# Fitting an antibody Fv to a charged loop of bis(5'-nucleosyl)-tetraphosphatase

A proline set among lysines and glutamates marks this site on the asymmetrical bis(5'-nucleosyl)-tetraphosphatase of a candidate division WOR-3 bacterium. All structures and binding effects described here are computational predictions, not measurements.

Target: MKPLKKVKEVSSGFVVYTIDRERILYLLLKHTTHWSFPKGHIEHRDNNDLLATAKREMMEETGIENFEIIDGFHKVLSYTFIKDNAEVTKDVHYFLARCFKKEPIELSKEHTDYGWFPLRVAYIKLKFENARELLLEAHEFIKKIHGI

Starting Fv: VH: EVKLHQSGAELVNPGASVKISCKAPGYLFRSSKMEWVKQRPGHGLEWIGEIYPGDGDTNYNEKFKDKATFTADTSSNTAYMQLSSLTSDDSAVYYCAKINKGYWGQGTTVTVSS VL: DIELTQSPSSMYASLGERVTITCKASQDIDNHLNWFQQKPGKSPKTLIYHADNLFDGVPSRFSGSGSGQDYSLIISSLEFEDMGIYYCLQYKDKPWTFGGGTKLELK

Folding the sequences together gives this model.
Amino acid sequence: MKPLKKVKEVSSGFVVYTIDRERILYLLLKHTTHWSFPKGHIEHRDNNDLLATAKREMMEETGIENFEIIDGFHKVLSYTFIKDNAEVTKDVHYFLARCFKKEPIELSKEHTDYGWFPLRVAYIKLKFENARELLLEAHEFIKKIHGI
Amino acid sequence: EVKLHQSGAELVNPGASVKISCKAPGYLFRSSKMEWVKQRPGHGLEWIGEIYPGDGDTNYNEKFKDKATFTADTSSNTAYMQLSSLTSDDSAVYYCAKINKGYWGQGTTVTVSS
Amino acid sequence: DIELTQSPSSMYASLGERVTITCKASQDIDNHLNWFQQKPGKSPKTLIYHADNLFDGVPSRFSGSGSGQDYSLIISSLEFEDMGIYYCLQYKDKPWTFGGGTKLELK
């Protein structure tokens, strides 16, 4: 029996938040039936810079141009699946971005909805355990840096 | 400051066609959809539809499906709307817009002579 | 199509007056509503997005409120430059639809 090819895919994105009247709100995008944070594949135009990928995907998927990248947060979600007779290992690198307000959103056509959600609602909408863990880690980090 | 620049006013005969252009900066053009809006006295504002310049996908308001045709040219960062089989009901101001980003063209007045 | 009904269709108000304009949707639009101002011969100008967020550069006397089917635009203290026509727009379901407009005139 011939072993499957092994392929690696790399994506980058942000946990995106704002603070609205002392509440932390997270931006989630809906793709078909599931909610997630803004992210996308690294491309040659990004020059192997994960933050460049995250910034580009933020702009392309949400239209947000004005945000602050928060230093000291970098998490990787890794998972494996089978596609086209290959074993694909995918790493999604997440950084942290703060918007100063709930920015107006211009969705890419792949996304059907968006929302700014408090922790509890964002947790419910993120159905995968690794995305929920990422959210909780980001939430604790945000509370720490803002003294909340 | 205006980020979307539309072509000038048109005076046209009934039954003819007209093509309105809308130019945007390159960084703005490919990254989001372009929308088209009709404004006529007594009929308010009507959304005609949208085009995604990256792949040319379109969505039309059913009311305008047989009236308007959208195209985009990424090499010139210009979107187009063609209106066909013109009647007096097509006399209006037409806007291109990126509505949720708050960008509107200056409008193009189309007058269909009687 | 989702129908938006604006009230009133026109009104007169005095400088410094609090003005409220309403927009009622034919179904729940889950805050997918924008407010615009249009002056004669000019393009629409965004005032409020997503029901209650103030657009950049818009004076703080403008605000939006509402949920579900019922939305309001509020001008806390009317200024001369606020004369014009106000429109709501829903972007919940295509086709996007506008309200019929509210003409605001100085008393």

Numbering runs sequentially along each chain. Binder residues are labelled VH or VL; all others are the target's.

Initially, VL framework residue Tyr49 lies across Lys102, Glu103 and Pro104. VH Lys101 pairs with Glu65, VH Asp55 and Asp57 with Lys109, and VL Asp56 with Lys101. VL His50 and Tyr91 hydrogen-bond to Tyr114. Each mutant is built on the working design, the best so far, and compared with it.

## 1. VH N100S, VL L54N and F55I

The model says these swaps weaken the interface. The original residues only graze the target, around Lys101 and Pro104 to Glu106. The mutant cannot be placed reliably, so the cause is unclear, and the starting design stays.

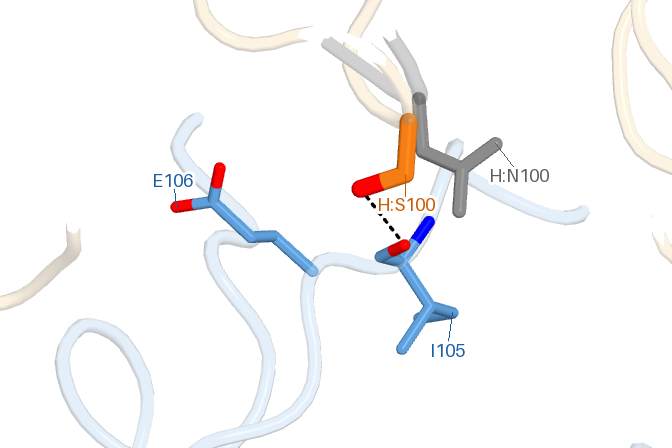
VH N100S near the target's Ile105 and Glu106, with the old side chain gray, the new one orange and target residues blue. These views use one predicted model apiece and draw its polar contacts as dashes; the text goes by what most predictions agree on, which may be fewer bonds.

## 2. VL Y49E and D52E

These substitutions sharply reduce predicted affinity, leaving no dependable pose. VL Asp52 in CDR-L2 hardly meets Lys102, whereas VL Tyr49 covers Pro104 and hydrogen-bonds to the Lys102 backbone. Replacing that ring with a carboxylate beside Glu103 is the likelier problem.

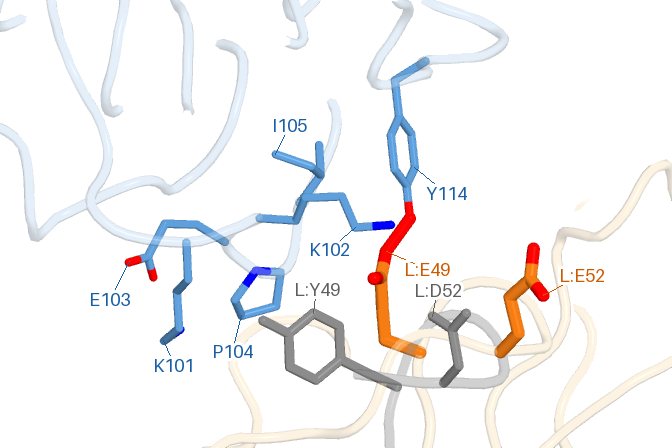
VL Y49E and D52E beside the target's Lys102, Glu103 and Pro104.

## 3. VL H50V and D52W

In simulations, this mutant is predicted to bind far less favorably than the working design and finds no convincing orientation. Valine cannot make the hydrogen bond from VL His50 to Tyr114, and tryptophan may crowd CDR-L2 near Lys102. Either could be responsible.

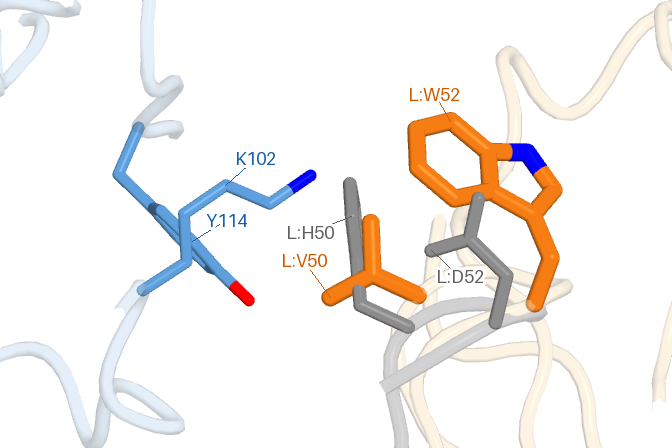
VL H50V and D52W with the target's Lys102 and Tyr114.

## 4. VH N100L and VL Y49F

The binder is altered by these swaps, and its predicted grip tightens. VL Phe49 gives up the hydrogen bond to Lys102 but stays against Glu103 and Pro104, suggesting that the ring matters more than the hydroxyl. VH Leu100 in CDR-H3 skims the same loop, as asparagine did.

Elsewhere, VL Phe55 settles onto Pro104 and VH Ser32 bonds to Glu106, while hydrogen bonds to Gly63 and Asp113 lapse. Both swaps are carried forward, with the credit undivided.

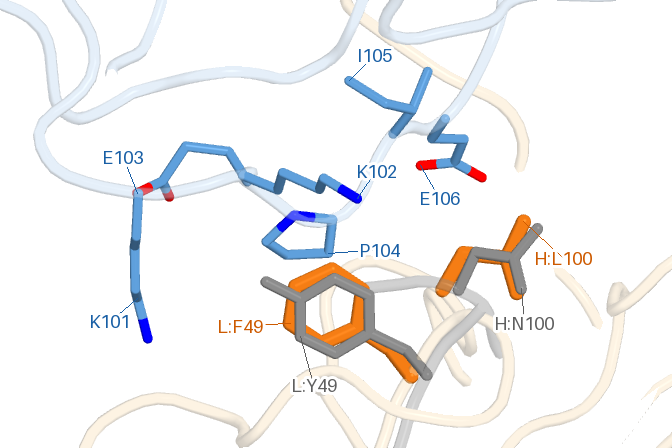
VL Y49F and VH N100L along the target's loop from Lys101 to Glu106.

## 5. VH Y52L and Y103F, VL D56S

For predicted binding, this combination is highly detrimental, and the pose becomes uncertain. It removes the VH Tyr52 ring from Lys109, the VH Tyr103 hydroxyl that now bonds to Glu65, and the VL Asp56 charge that pairs with Lys101. Their separate costs are unknown.

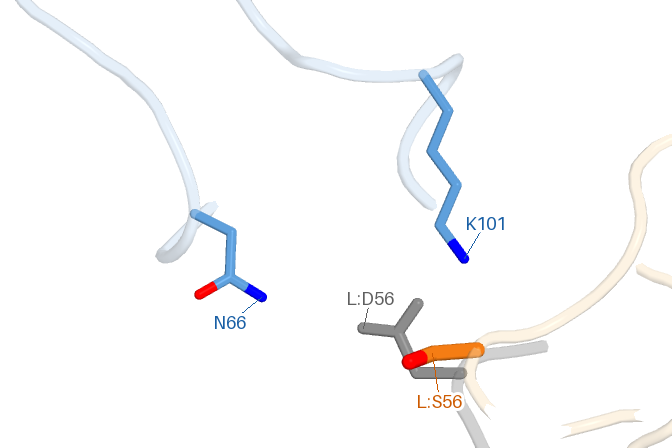
VL D56S near the target's Asn66 and Lys101.

## 6. VH K33N and VL F49K

With these swaps, computed affinity falls steeply and no trustworthy complex emerges. VH Lys33 only brushes Glu106. Lysine at VL 49 might seem to suit Glu103, but it probably covers Pro104 poorly compared with a flat ring.

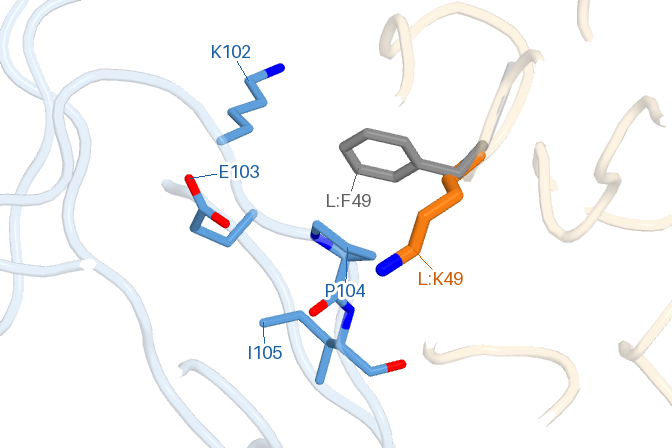
VL F49K, laid onto the earlier design's pose, beside the target's Lys102, Glu103 and Pro104.

## 7. VL D52E and F55M

The model says this pair leaves the interface about as strong. VL 52 makes no lasting contact as either acid, and methionine at VL 55 rests on Pro104 as phenylalanine did. Neither swap is kept, though tolerance of D52E adds to the suspicion on Y49E in mutant 2.

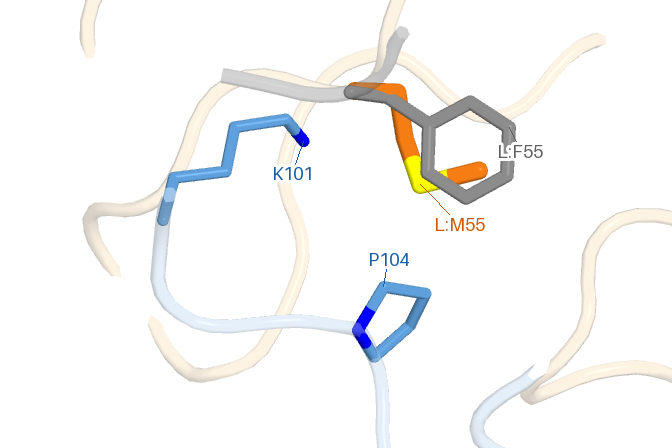
VL F55M with the target's Lys101 and Pro104.

## 8. VH S31R and E35D, VL F49Y

These substitutions reduce predicted affinity. VL Tyr49 recovers its bond to the Lys102 backbone, VH Asp35 withdraws from the like-charged Glu106, and VH Arg31 only skirts Met59, Glu60 and Glu65.

Although bonds to Gly63 and Asp113 return, VH Lys101 and Tyr103 lose theirs to Glu65, and VH Ser32 releases Glu106. Those losses may outweigh the gains.

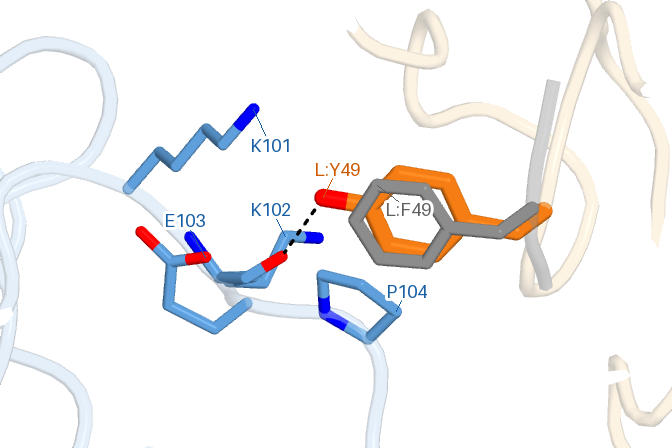
VL F49Y against the target's Lys102, Glu103 and Pro104.

## 9. VH E35Y and VL L54S

In simulations, this mutant is predicted to bind less favorably than the working design. VH Tyr35 replaces a charge repulsion with a hydrogen bond to Glu106, and VL 54 keeps its backbone bond to Lys101. However, VH Ser32 and Lys101 leave Glu106, and VH Tyr52 leaves Lys109. A local improvement may come at its neighbors' expense.

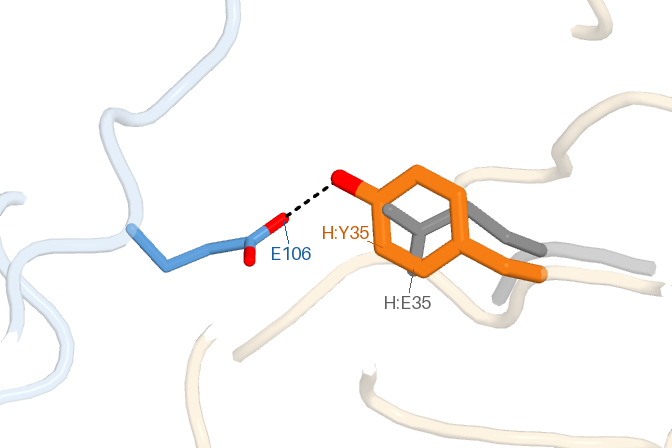
VH E35Y beside the target's Glu106.

## 10. VH K98T and VL L54V

The Fv takes these swaps, and its modelled grip loosens greatly, with no reliable placement. VH Lys98 has no persistent contact here, and VL Leu54 bonds to Lys101 through backbone that valine also has. The contacts do not explain the loss.

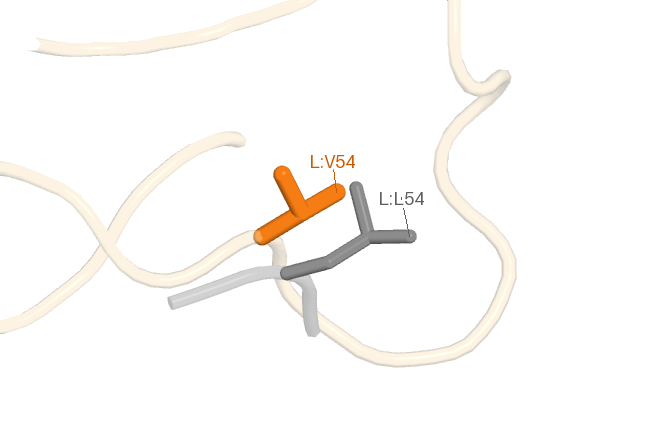
VL L54V, with no target residue close enough to be drawn.

## 11. VH P53T and VL H32K

For predicted binding, this pair is strongly beneficial. VH 53 stays off the target, and VL Lys32, like the histidine, only grazes Asp113, though its charge suits that acid.

The gains lie elsewhere: VH Lys98 forms a salt bridge with Glu106, VH Tyr27 meets Met59, and VH Ser32 switches from Glu106 to the Leu107 backbone. Removing the CDR-H2 proline may let the loops resettle, but neither swap is tested alone. Both join the working design.

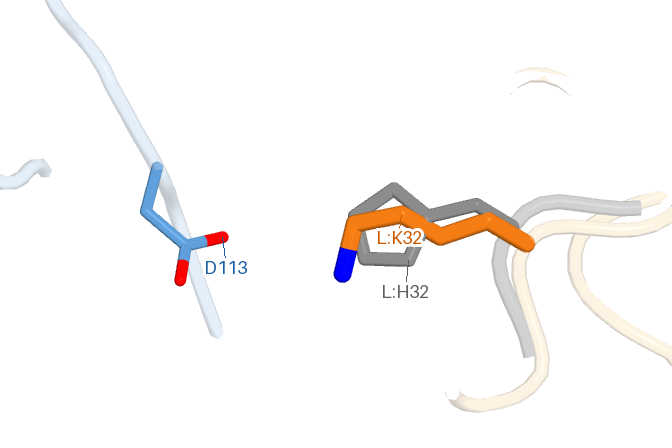
VL H32K near the target's Asp113.

## 12. VL F55I and Y91S

Through these swaps, expected affinity drops sharply and the docking becomes doubtful. Branched isoleucine may fit Pro104 less well than phenylalanine or methionine; it also appears in mutant 1. VL Tyr91 now has little contact with Tyr114, but its ring could support CDR-L3.

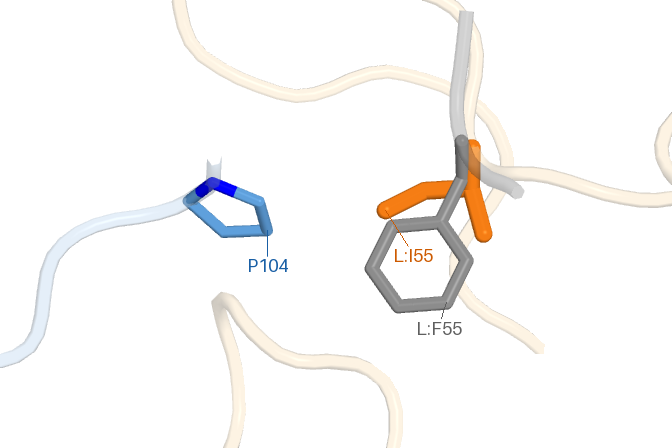
VL F55I beside the target's Pro104.

## 13. VH G54K and VL D52E

The model says these swaps leave predicted binding about level. Where glycine made no contact, VH Lys54 forms a salt bridge with Glu60 but also approaches Arg45, so attraction and repulsion may cancel. VL 52 remains clear of the target, and neither swap is kept.

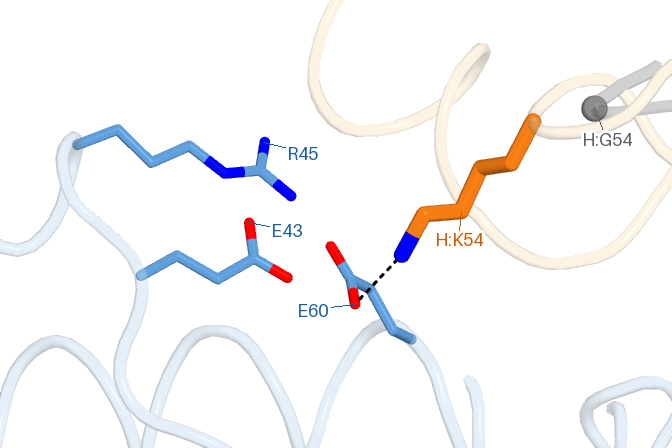
VH G54K among the target's Glu43, Arg45 and Glu60.

## 14. VH S31Y and K101R, VL F49G

These substitutions greatly reduce predicted affinity. VH Arg101 keeps the lysine's contacts and adds a salt bridge to Glu106, while VH Tyr31 reaches Glu60. But VL Gly49 leaves Glu103 and Pro104 without their ring, and VH Tyr27 and Ser32 lose Met59 and Leu107. Extra charge pairing apparently cannot compensate.

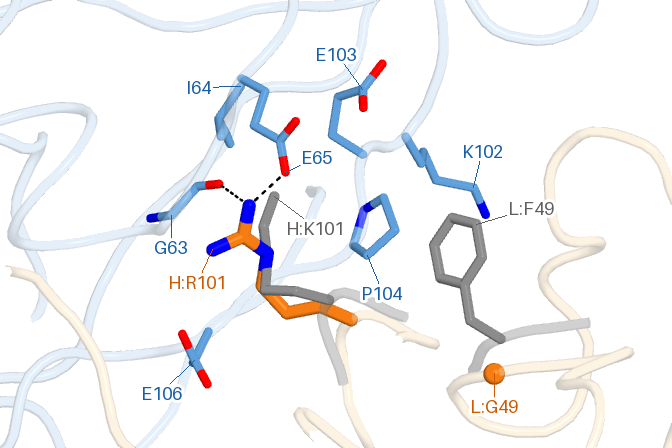
VH K101R and VL F49G with the target's Gly63, Glu65, Pro104 and Glu106.

## 15. VH D55E and D57G, VL D56A

In simulations, this mutant is expected to bind less favorably than the working design. The CDR-H2 salt bridges to Lys109 vanish, as does the one from VL Asp56 to Lys101. The longer VH Glu55 instead lies near Glu110, suggesting that reach matters as well as charge.

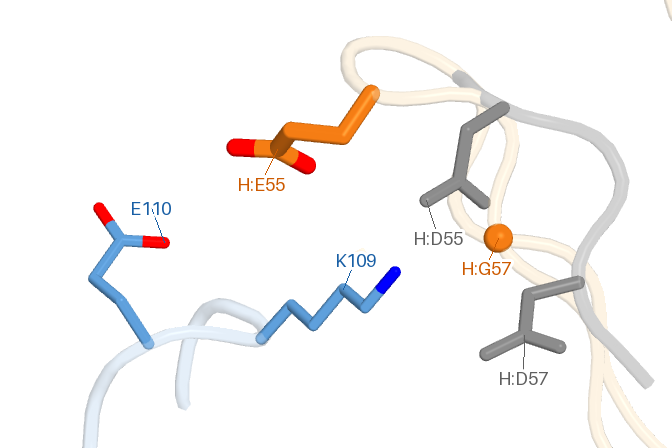
VH D55E and D57G near the target's Lys109 and Glu110.

## 16. VH M34I, VL N31D and F55M

The binder is altered by these swaps, and its predicted hold tightens. VH 34 and VL 31 make no sustained contact before or after, and VL Met55 takes over the ring's place on Pro104. VH Lys98 and Lys101 nestle against Glu106 and Glu65, respectively.

Since F55M was part of a neutral pair in mutant 7, indirect effects of the other swaps are plausible. All three are carried forward.

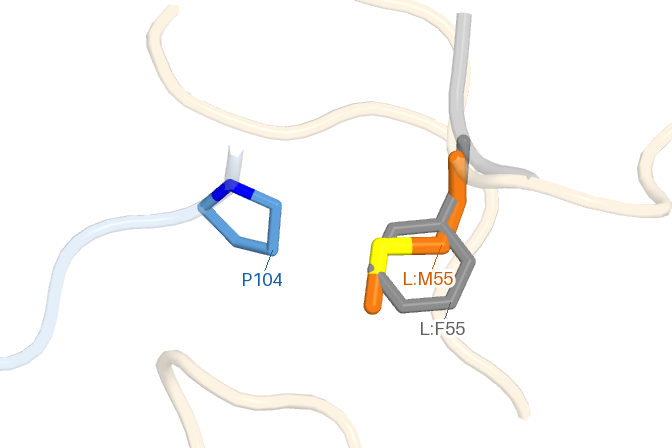
VL F55M against the target's Pro104.

## 17. VH R30D and K98W

For computed binding, this pair is severely detrimental. VH Asp30 ends the arginine's repulsion with Arg45, but VH Trp98 forfeits the salt bridge to Glu106 and scarcely reaches it. VH Tyr27 also loses Met59 and Glu65, and VH Ser31 its bond to the Met59 backbone. Losing the lysine is the likelier cause, though it is not isolated.

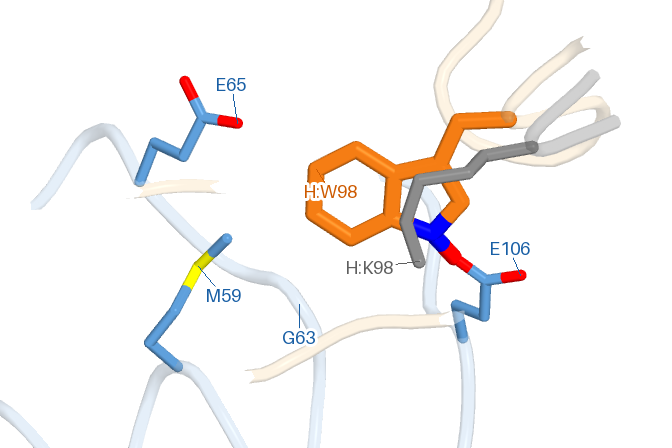
VH K98W with the target's Met59, Gly63, Glu65 and Glu106.

## What the target wants

The best design is mutant 16, predicted to bind far better than the start, with a confidently modelled interface. It carries VH M34I, P53T and N100L, and VL N31D, H32K, Y49F and F55M.

Final Fv: VH: EVKLHQSGAELVNPGASVKISCKAPGYLFRSSKIEWVKQRPGHGLEWIGEIYTGDGDTNYNEKFKDKATFTADTSSNTAYMQLSSLTSDDSAVYYCAKILKGYWGQGTTVTVSS VL: DIELTQSPSSMYASLGERVTITCKASQDIDDKLNWFQQKPGKSPKTLIFHADNLMDGVPSRFSGSGSGQDYSLIISSLEFEDMGIYYCLQYKDKPWTFGGGTKLELK

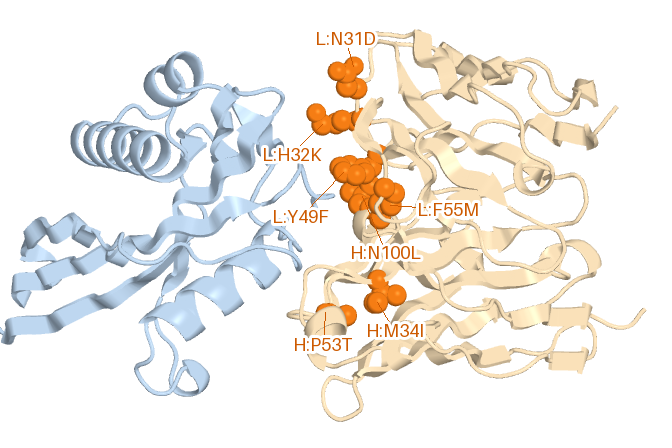
The final complex, with the target pale blue, the binder pale orange and side chains that differ from the start as orange spheres.

The predictions favor nonpolar cover for Pro104: a ring at VL 49, phenylalanine in the best design, with methionine or phenylalanine at VL 55. Around it they favor matched charges. VH Lys98 pairs with Glu106, VH Lys101 with Glu65, and VL Lys32, in the final model, with Asp113. Short acids at VH 55 and 57 hold Lys109, while VL Asp56 holds Lys101. VH Tyr27 and Tyr103 offer hydroxyls to Glu65, and the small VH Ser31 and Ser32 bond to target backbone.

The predictions disfavor mutants with a charge or glycine at VL 49, isoleucine at VL 55, a replaced VH Lys98, or no acids facing the target's lysines. Because every mutant combines swaps, these preferences are inferences. A new contact also counts for little if it brings a like charge close or displaces established contacts.